Interviewer: A glutamate sits on a helix of this target, with a tryptophan and two methionines for neighbours. The protein is NADH-quinone oxidoreductase from a Candidatus Rokubacteria bacterium, and the binder is a nanobody.

The target sequence is: MTAADARARIQERFGVDAVADGGLGVTLPRDRWQEFARFAHDELGCRYFNWLSAVDWQDQGLEVLCRLENLDAPLVVAMRTRLPAGQTRCPSLTSLYRGANWMERECYDMFGIVFEGHPDLRRILLSDDWEGYPLRKDYAVDTPLAPYR

The starting nanobody is: EVQLVESGGGLVQPGGSLRLSCAASGRTSGVLSMGWYRQAPGKGRELVAGIFRSNGETGYADSVKGRFTISRDNAKNTLYLQMNSLRPEDTAVYYCAFGILVRSPNHREMVYYWGQGTLVTVSS

Predicted complex (target, then binder):
């Protein structure tokens, strides 16, 4: 399956035009998050889970990101969803990708995002080093954090 | 700008043991989590074991519990995976990954850095 074929299938099934983003980038409403991941897994052959993470856009709310791959095609799909302002719930991808388990726990610990359906969602950062949700806009995080670059 | 280099893979018979190492270099301040993942031929990448920096809590995939142990050496910036009682289904490329906080003027995110992988083959 080529990227052009995958883009056409995404448009047909979800009514969204995937954009170039090191592969196919797709922005989805939260209520289609798990449905799209299942489609990518089953229809686009994206069986490889690369990573899942989140972004705190401060007063613009939270965003969940996931990167999936079809290693045979090859094909990269980057999926994104913005959570409505003040909301912190997102469907879990653990039913499709075992690799999502740990990273969803990290996002819960750092951002307070509750992944609905996750089998073992609990706070880990209730240690003496961390209080609150350290990667949320209302949590003061100072050095020693390095730029990712 | 974290570079991760895995080592310790190889060919081993069923029931054998291997110890994988992941040496981290570059800017390791800001590491929040570390983990080992594996990818078998024709399959997706899956978590094997993870460890959180803040409290040292570990997690394991059910398929490796009791056989594999994740550990770290803070002085050497090295992550380890001790693999005992190896089985043919453990055959995979093993990757280490570090989750690192990235801060920008208008947002904060966790970014994952990956090693190139080390091959473990378990066969008679």
């Amino acid at each position: 399956m080529t990227a052009a074929d995958a883009r056409a299938r995404i448009q047909e099934r979800f009514g969204v035009d995937a954009v170039a983003d090191g592969g196919l980038g797709v922005t989805l409403p939260r209520d289609r998050w798990q449905e799209f991941a299942r489609f990518a897994h089953d229809e686009l052959g994206c069986r490889y889970f690369n990573w899942l993470s989140a972004v705190d856009w401060q007063d613009q709310g939270l965003e969940v990101l996931c990167r999936l791959e079809n290693l045979d095609a090859p094909l990269v799909v980057a999926m994104r969803t913005r959570l409505p302002a003040g909301q912190t719930r997102c469907p879990s991808l653990t039913s499709l990708y075992r690799g999502a388990n740990w990273m969803e726990r990290e996002c819960y610990d750092m951002f307070g995002i509750v992944f609905e359906g996750h089998p073992d969602l609990r706070r880990i950062l209730l240690s003496d080093d961390w209080e609150g949700y350290p990667l949320r806009k209302d949590y003061a995080v100072d050095t020693p954090l390095a730029p990712y670059r | 700008e974290v570079q991760l280099v895995e080592s310790g893979g190889g060919l081993v018979q069923p029931g054998g043991s291997l110890r994988l190492s992941c040496a981290a270099s570059g800017r390791t301040s800001g590491v929040l989590s570390m983990g080992w993942y594996r990818q078998a031929p024709g399959k997706g990448r899956e978590l094997v074991a993870g460890i959180f920096r803040s409290n040292g809590e570990t997690g394991y995939a059910d398929s490796v519990k009791g056989r594999f142990t994740i550990s770290r050496d803070n002085a050497k910036n090295t992550l380890y995976l001790q693999m005992n009682s190896l089985r043919p289904e453990d055959t995979a490329v093993y990757y280490c990954a570090f989750g690192i906080l990235v801060r920008s003027p208008n947002h904060r995110e966790m970014v994952y850095y990956w090693g190139q992988g080390t091959l473990v083959t378990v066969s008679s």

How do they meet?

Designer: Numbering each chain sequentially, with no antibody scheme, that glutamate is target E106, and it takes hydrogen bonds from binder S33 and Y112. CDR3 runs along the target strand from S53 to W57, while framework residues cover target W102 and M103. All the structures and outcomes here come from computation, not from experiment.

Interviewer: Each round starts from the best design so far, the parent. The first swap is N106R in CDR3, where the asparagine just grazes target D56, W57 and Q58. Does the variant bind more poorly?

Designer: Yes, it is predicted to, so the parent stays. The variant has no reliable pose, which leaves the cause unclear.

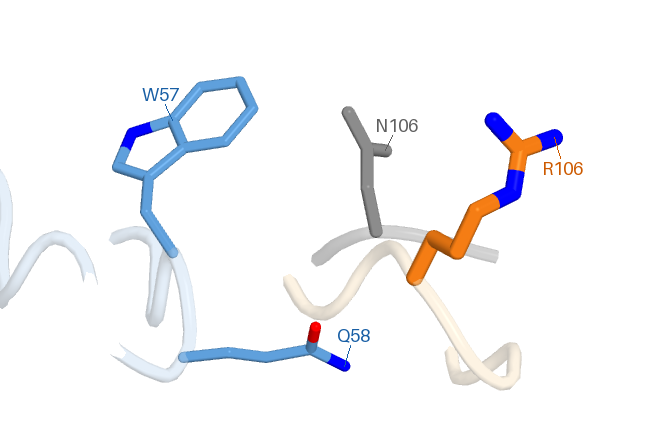
N106R laid onto the parent's pose, with the old side chain gray, the new one orange, and target W57 and Q58 blue. Only one of the repeated predictions is pictured each time, with dashes for its possible hydrogen bonds; only those that persist from model to model count as bonds in the text.

Interviewer: G99 in CDR3 has no consistent contact with the target. After G99L, how well does the nanobody bind?

Designer: Better, by prediction, and this becomes the parent. The leucine rests against target E106, and binder M110 gains contact with target C107 and F111, although framework contacts with target Y48, R98 and M103 go. The leucine probably fills a gap and settles CDR3 against the helix.

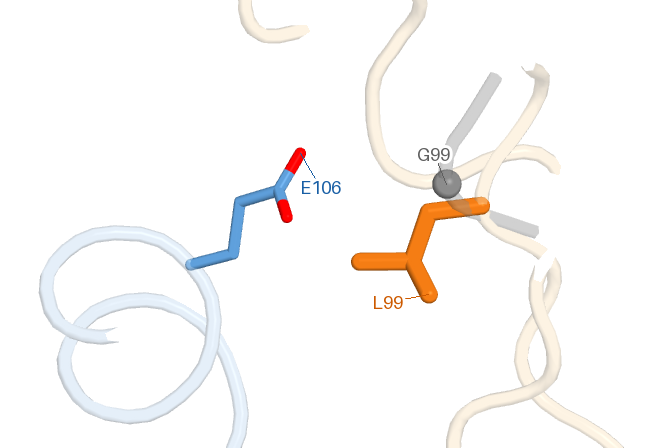
G99L with target E106.

Interviewer: E109 in CDR3 lies against target V55. Can E109N out-bind the parent?

Designer: No, it is predicted to fall far short. The asparagine only brushes target A54, F111 and L135, and the nanobody moves. Binder R108 loses its salt bridge to target D56, and binder M110 its backbone hydrogen bond to target A54. The longer glutamate may help keep CDR3 aligned with the strand.

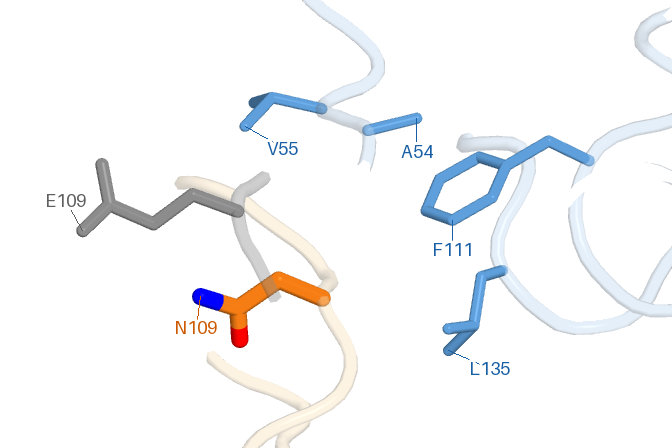
E109N with target A54, V55, F111 and L135.

Interviewer: G50 in CDR2 is just within reach of target W102. How does G50Y alter recognition?

Designer: Predicted recognition worsens sharply, and no dependable pose emerges. There may be no room for a ring so close to the tryptophan.

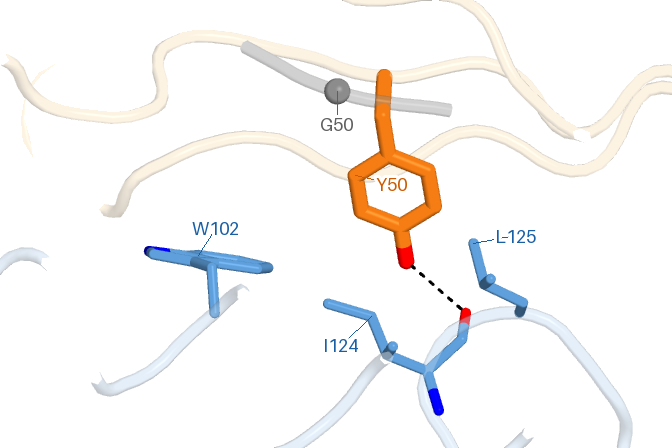
G50Y with target W102, I124 and L125.

Interviewer: E57 in CDR2 forms a salt bridge with target R105. My colleague thinks E57R binds more poorly than the parent. Is that so?

Designer: No, it is predicted to bind more strongly, and it is carried forward. The bridge is gone and the arginine only skims target W102 and I124, so direct contacts don't explain the gain. A positive charge may suit nearby acidic residues such as target D129.

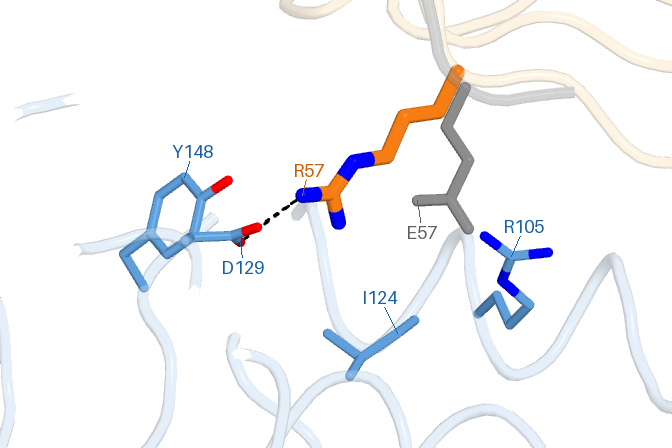
E57R with target R105, I124, D129 and Y148.

Interviewer: Next door, binder T58 lightly touches target W102 and R105. How is binding after T58F?

Designer: It is expected to be much weaker. The phenylalanine finds no lasting partner. Binder R57 gains a salt bridge to target D128 and binder R108 a hydrogen bond to the backbone of target Y139, but CDR3 loses its bridge to target D56 and its backbone bond to A54. The damage seems indirect.

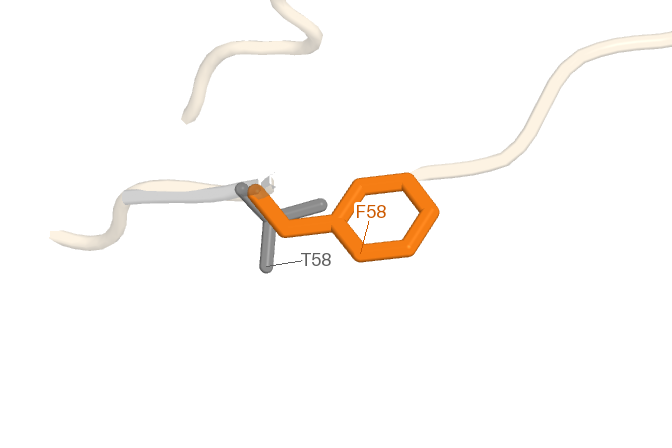
T58F, with the parent laid onto the new pose and no target residue near enough to draw.

Interviewer: F52 in CDR2 lies across target W102, R105, E106 and D109. Can F52R beat the parent?

Designer: No, the prediction is roughly a tie, so F52 stays. The arginine holds no regular contact, and binder Y112 loses its hydrogen bond to target E106. The contacts don't show why this costs so little.

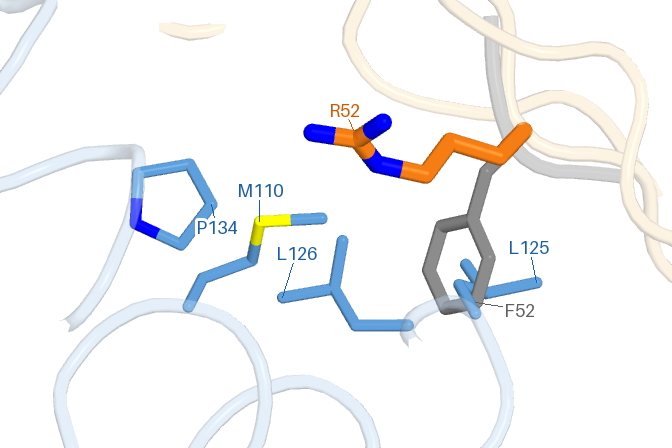
F52R, with the parent laid onto the new pose, beside target M110, L125, L126 and P134.

Interviewer: Back at binder T58, on the fringe of target W102 and R105, what does T58E do to recognition?

Designer: Modelled recognition becomes far worse. The glutamate engages nothing steadily, and the nanobody shifts. Since an aromatic and an acid both fare badly, the branched threonine may be supporting the shape of CDR2.

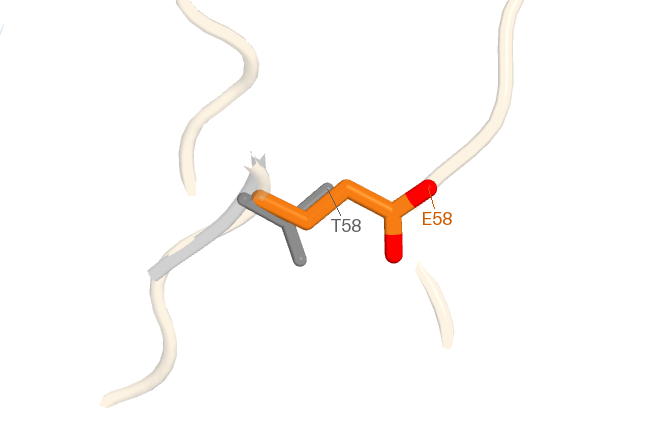
T58E, with the parent laid onto the new pose and no target residue near enough to draw.

Interviewer: V31 in CDR1 has no regular target contact, while H107 in CDR3 leans on target V55 and W57. Is V31T+H107A a poorer binder than the parent?

Designer: No, its computed binding is stronger, and both swaps join the parent. T31 grazes target L145 and Y148, A107 still meets target W57, and framework E46 regains its salt bridge with target R98. A smaller residue may sit more easily beside W57, but neither swap can be credited alone.

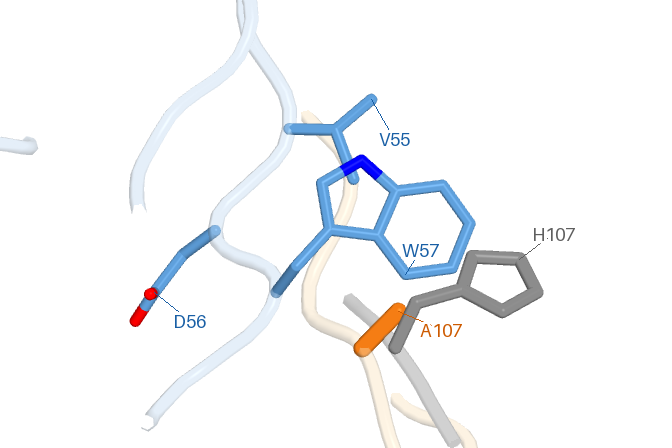
H107A with target V55, D56 and W57.

Interviewer: The binder's M110, in CDR3, hydrogen-bonds through its backbone to target S53 and A54, and nestles among target E106, C107, M110 and F111. How well does M110F bind?

Designer: Far less well, by prediction, and without a trustworthy pose. A flexible methionine probably fits that hollow in a way a rigid ring cannot.

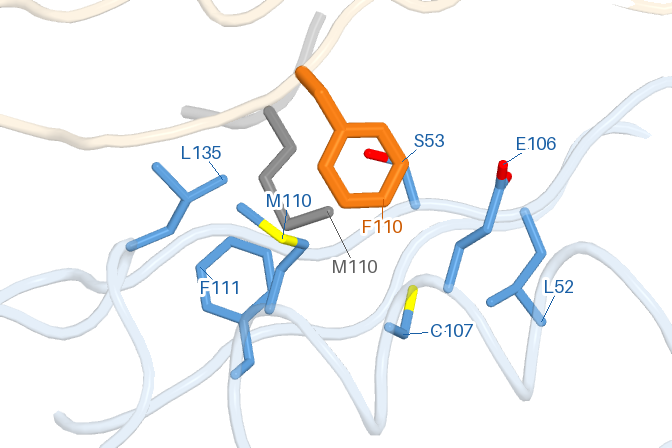
Binder M110F with target S53, E106, C107, M110 and F111.

Interviewer: Binder S54 in CDR2 brushes target Y139, and binder L99 rests on target E106. Can S54Y+L99Y out-bind the parent?

Designer: No, it is expected to fall well short. Y54 scarcely reaches target L145, while Y99 stays on E106 and hydrogen-bonds to target S53. The pose changes: CDR2 picks up target L125 and CDR3 target L135, but binder L101, R108 and M110 lose their packing against target F111, D56 and E106, respectively. Added bulk may be responsible, though this round cannot separate the swaps.

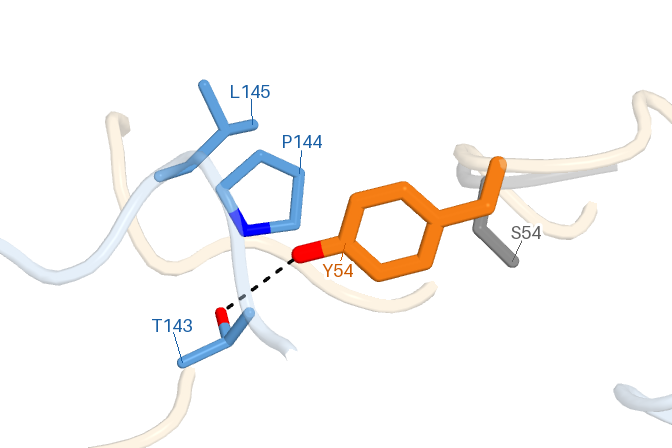
S54Y, with the parent laid onto the new pose, beside target T143, P144 and L145.

Interviewer: G30 in CDR1 grazes target L145, and R53 in CDR2 presses against it. How does G30Y+R53I alter recognition?

Designer: It worsens greatly in the prediction. Neither new residue holds on to the target. CDR2 moves toward target I124 and L125, while packing against target D109, F111 and D56 is reduced. Either swap could be disturbing the loops.

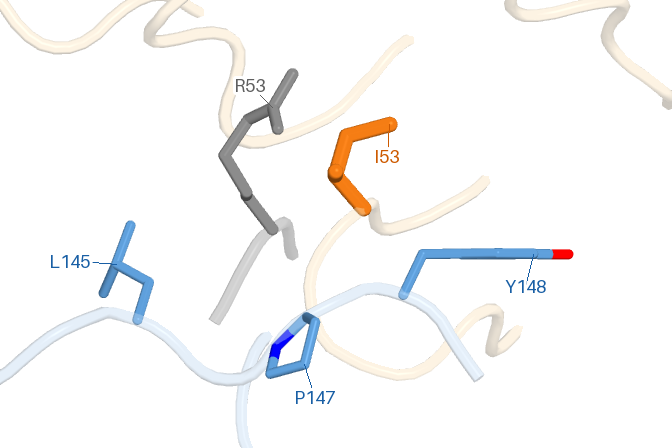
R53I with target L145, P147 and Y148.

Interviewer: Binder R57 now makes glancing contact with target R105, D129 and W130. My colleague expects R57L to weaken binding. Do you agree?

Designer: Yes, that is the prediction. Leucine makes no stable contact, which fits the idea that this position benefits from a long, positive side chain.

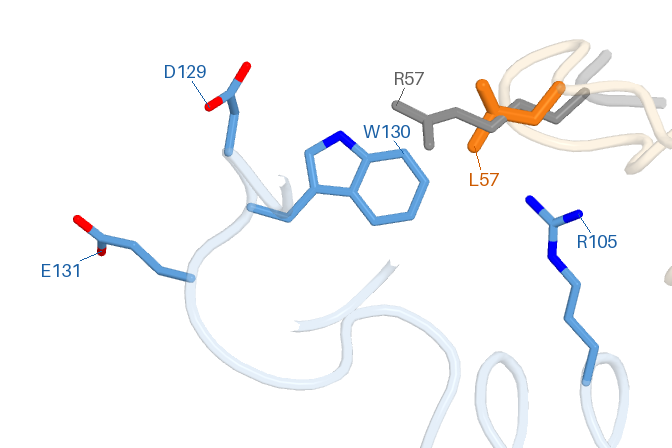
R57L with target R105, D129, W130 and E131.

Interviewer: Binder T31 skims target L145 and Y148. After T31R, how well does the nanobody bind?

Designer: Much less well, as modelled. The arginine only brushes Y148, and CDR2 again slides toward target I124 and L125. Binder F52 leaves target E106 and D109, and binder L101 leaves target F111. A long, charged residue may be hard to accommodate here.

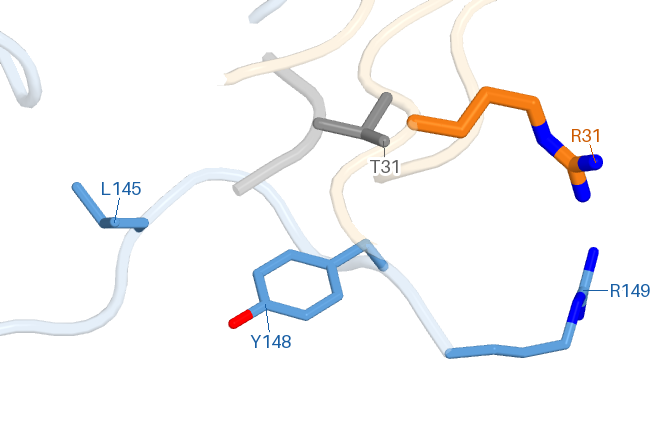
T31R with target L145, Y148 and R149.

Interviewer: Returning to binder G50, at the edge of target W102, can G50K do better than the parent?

Designer: No, predicted binding is far weaker. The lysine forms a salt bridge with target E106, but the nanobody shifts toward target I124 and L125. Binder F52 comes off target E106 and D109, and the framework bridge to target R98 breaks. Together with G50Y, this suggests that there is too little space for a large side chain, even one with a complementary charge.

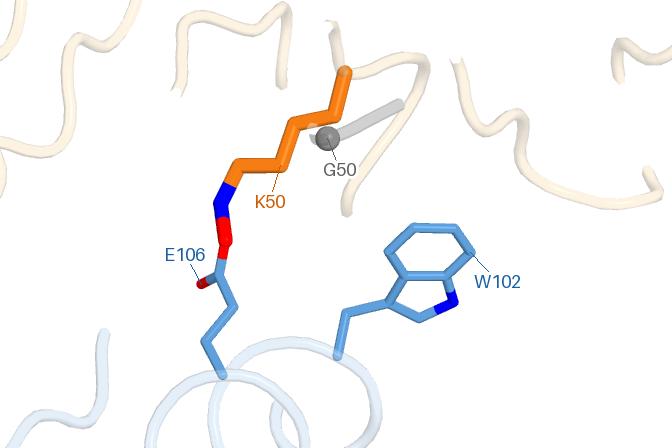
G50K with target W102 and E106.

Interviewer: Binder R53 lies against target L145. How does R53K change recognition?

Designer: Predicted recognition is essentially unchanged, and the parent keeps its arginine. Lysine lets go of L145, so that contact probably contributes little.

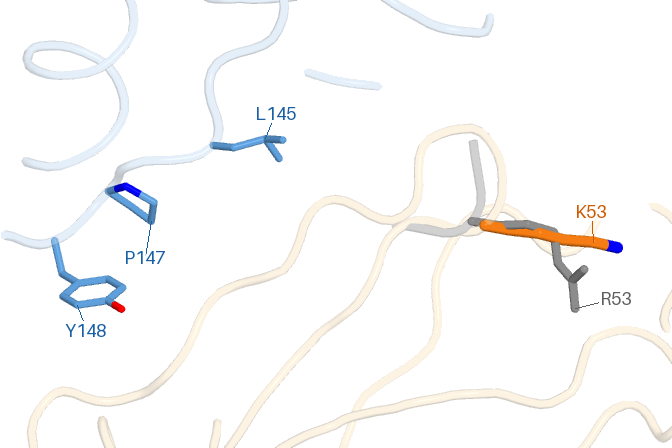
R53K with target L145, P147 and Y148.

Interviewer: Binder L99 sits against target E106. Does L99Y on its own bind more poorly than the parent?

Designer: Yes, far more poorly, by prediction. The tyrosine touches target E106 and S53 and hydrogen-bonds to the latter, but the pose moves. Binder L101 trades target F111 for L135, and binder R108 and M110 lose packing against target D56 and E106. The same losses accompany S54Y+L99Y, so this swap is enough to produce them. The ring probably overfills a space that leucine fits.

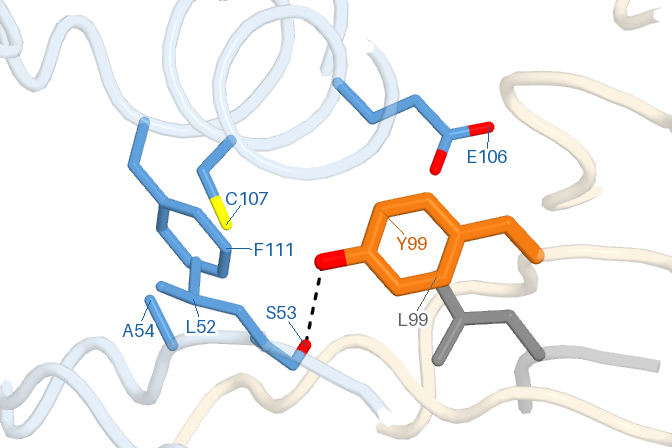
L99Y with target L52, S53, A54, E106, C107 and F111.

Interviewer: Which design comes out best overall?

Designer: The one carrying V31T+E57R+G99L+H107A. It is predicted to bind far better than the starting nanobody, and its interface is modelled with confidence.

Its sequence is: EVQLVESGGGLVQPGGSLRLSCAASGRTSGTLSMGWYRQAPGKGRELVAGIFRSNGRTGYADSVKGRFTISRDNAKNTLYLQMNSLRPEDTAVYYCAFLILVRSPNAREMVYYWGQGTLVTVSS

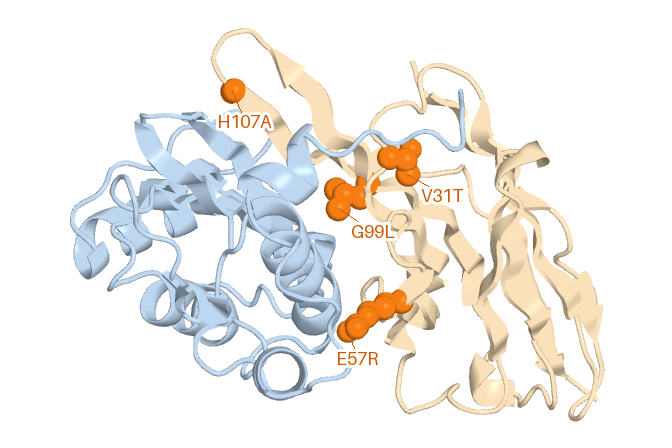
The final complex, with the target pale blue, the binder pale orange and the side chains that differ from the start as orange spheres.

Interviewer: So what does this target want from a binder?

Designer: The predictions favor a CDR3 that pairs with the target strand from S53 to W57 while filling the space beside the helix bearing target E106. On the binder, that means leucine at 99, a flexible methionine at 110, glutamate at 109 against target V55, and R108 bridging to target D56. Around them, binder S33 and Y112 hydrogen-bond to target E106, and hydrophobic framework residues cover target W102 and M103, though no swap tests these residues or R108.

In CDR2, the predictions favor glycine at 50, arginine at 57 and threonine at 58, while tolerating arginine at 52 or lysine at 53. Threonine at 31 and alanine at 107 are favored as a pair. They argue against large side chains at binder position 50, aromatic rings at 99 and 110, and arginine at 31 or 106. A new salt bridge or hydrogen bond does not appear to pay here if it displaces the nanobody from its fit against the helix and strand.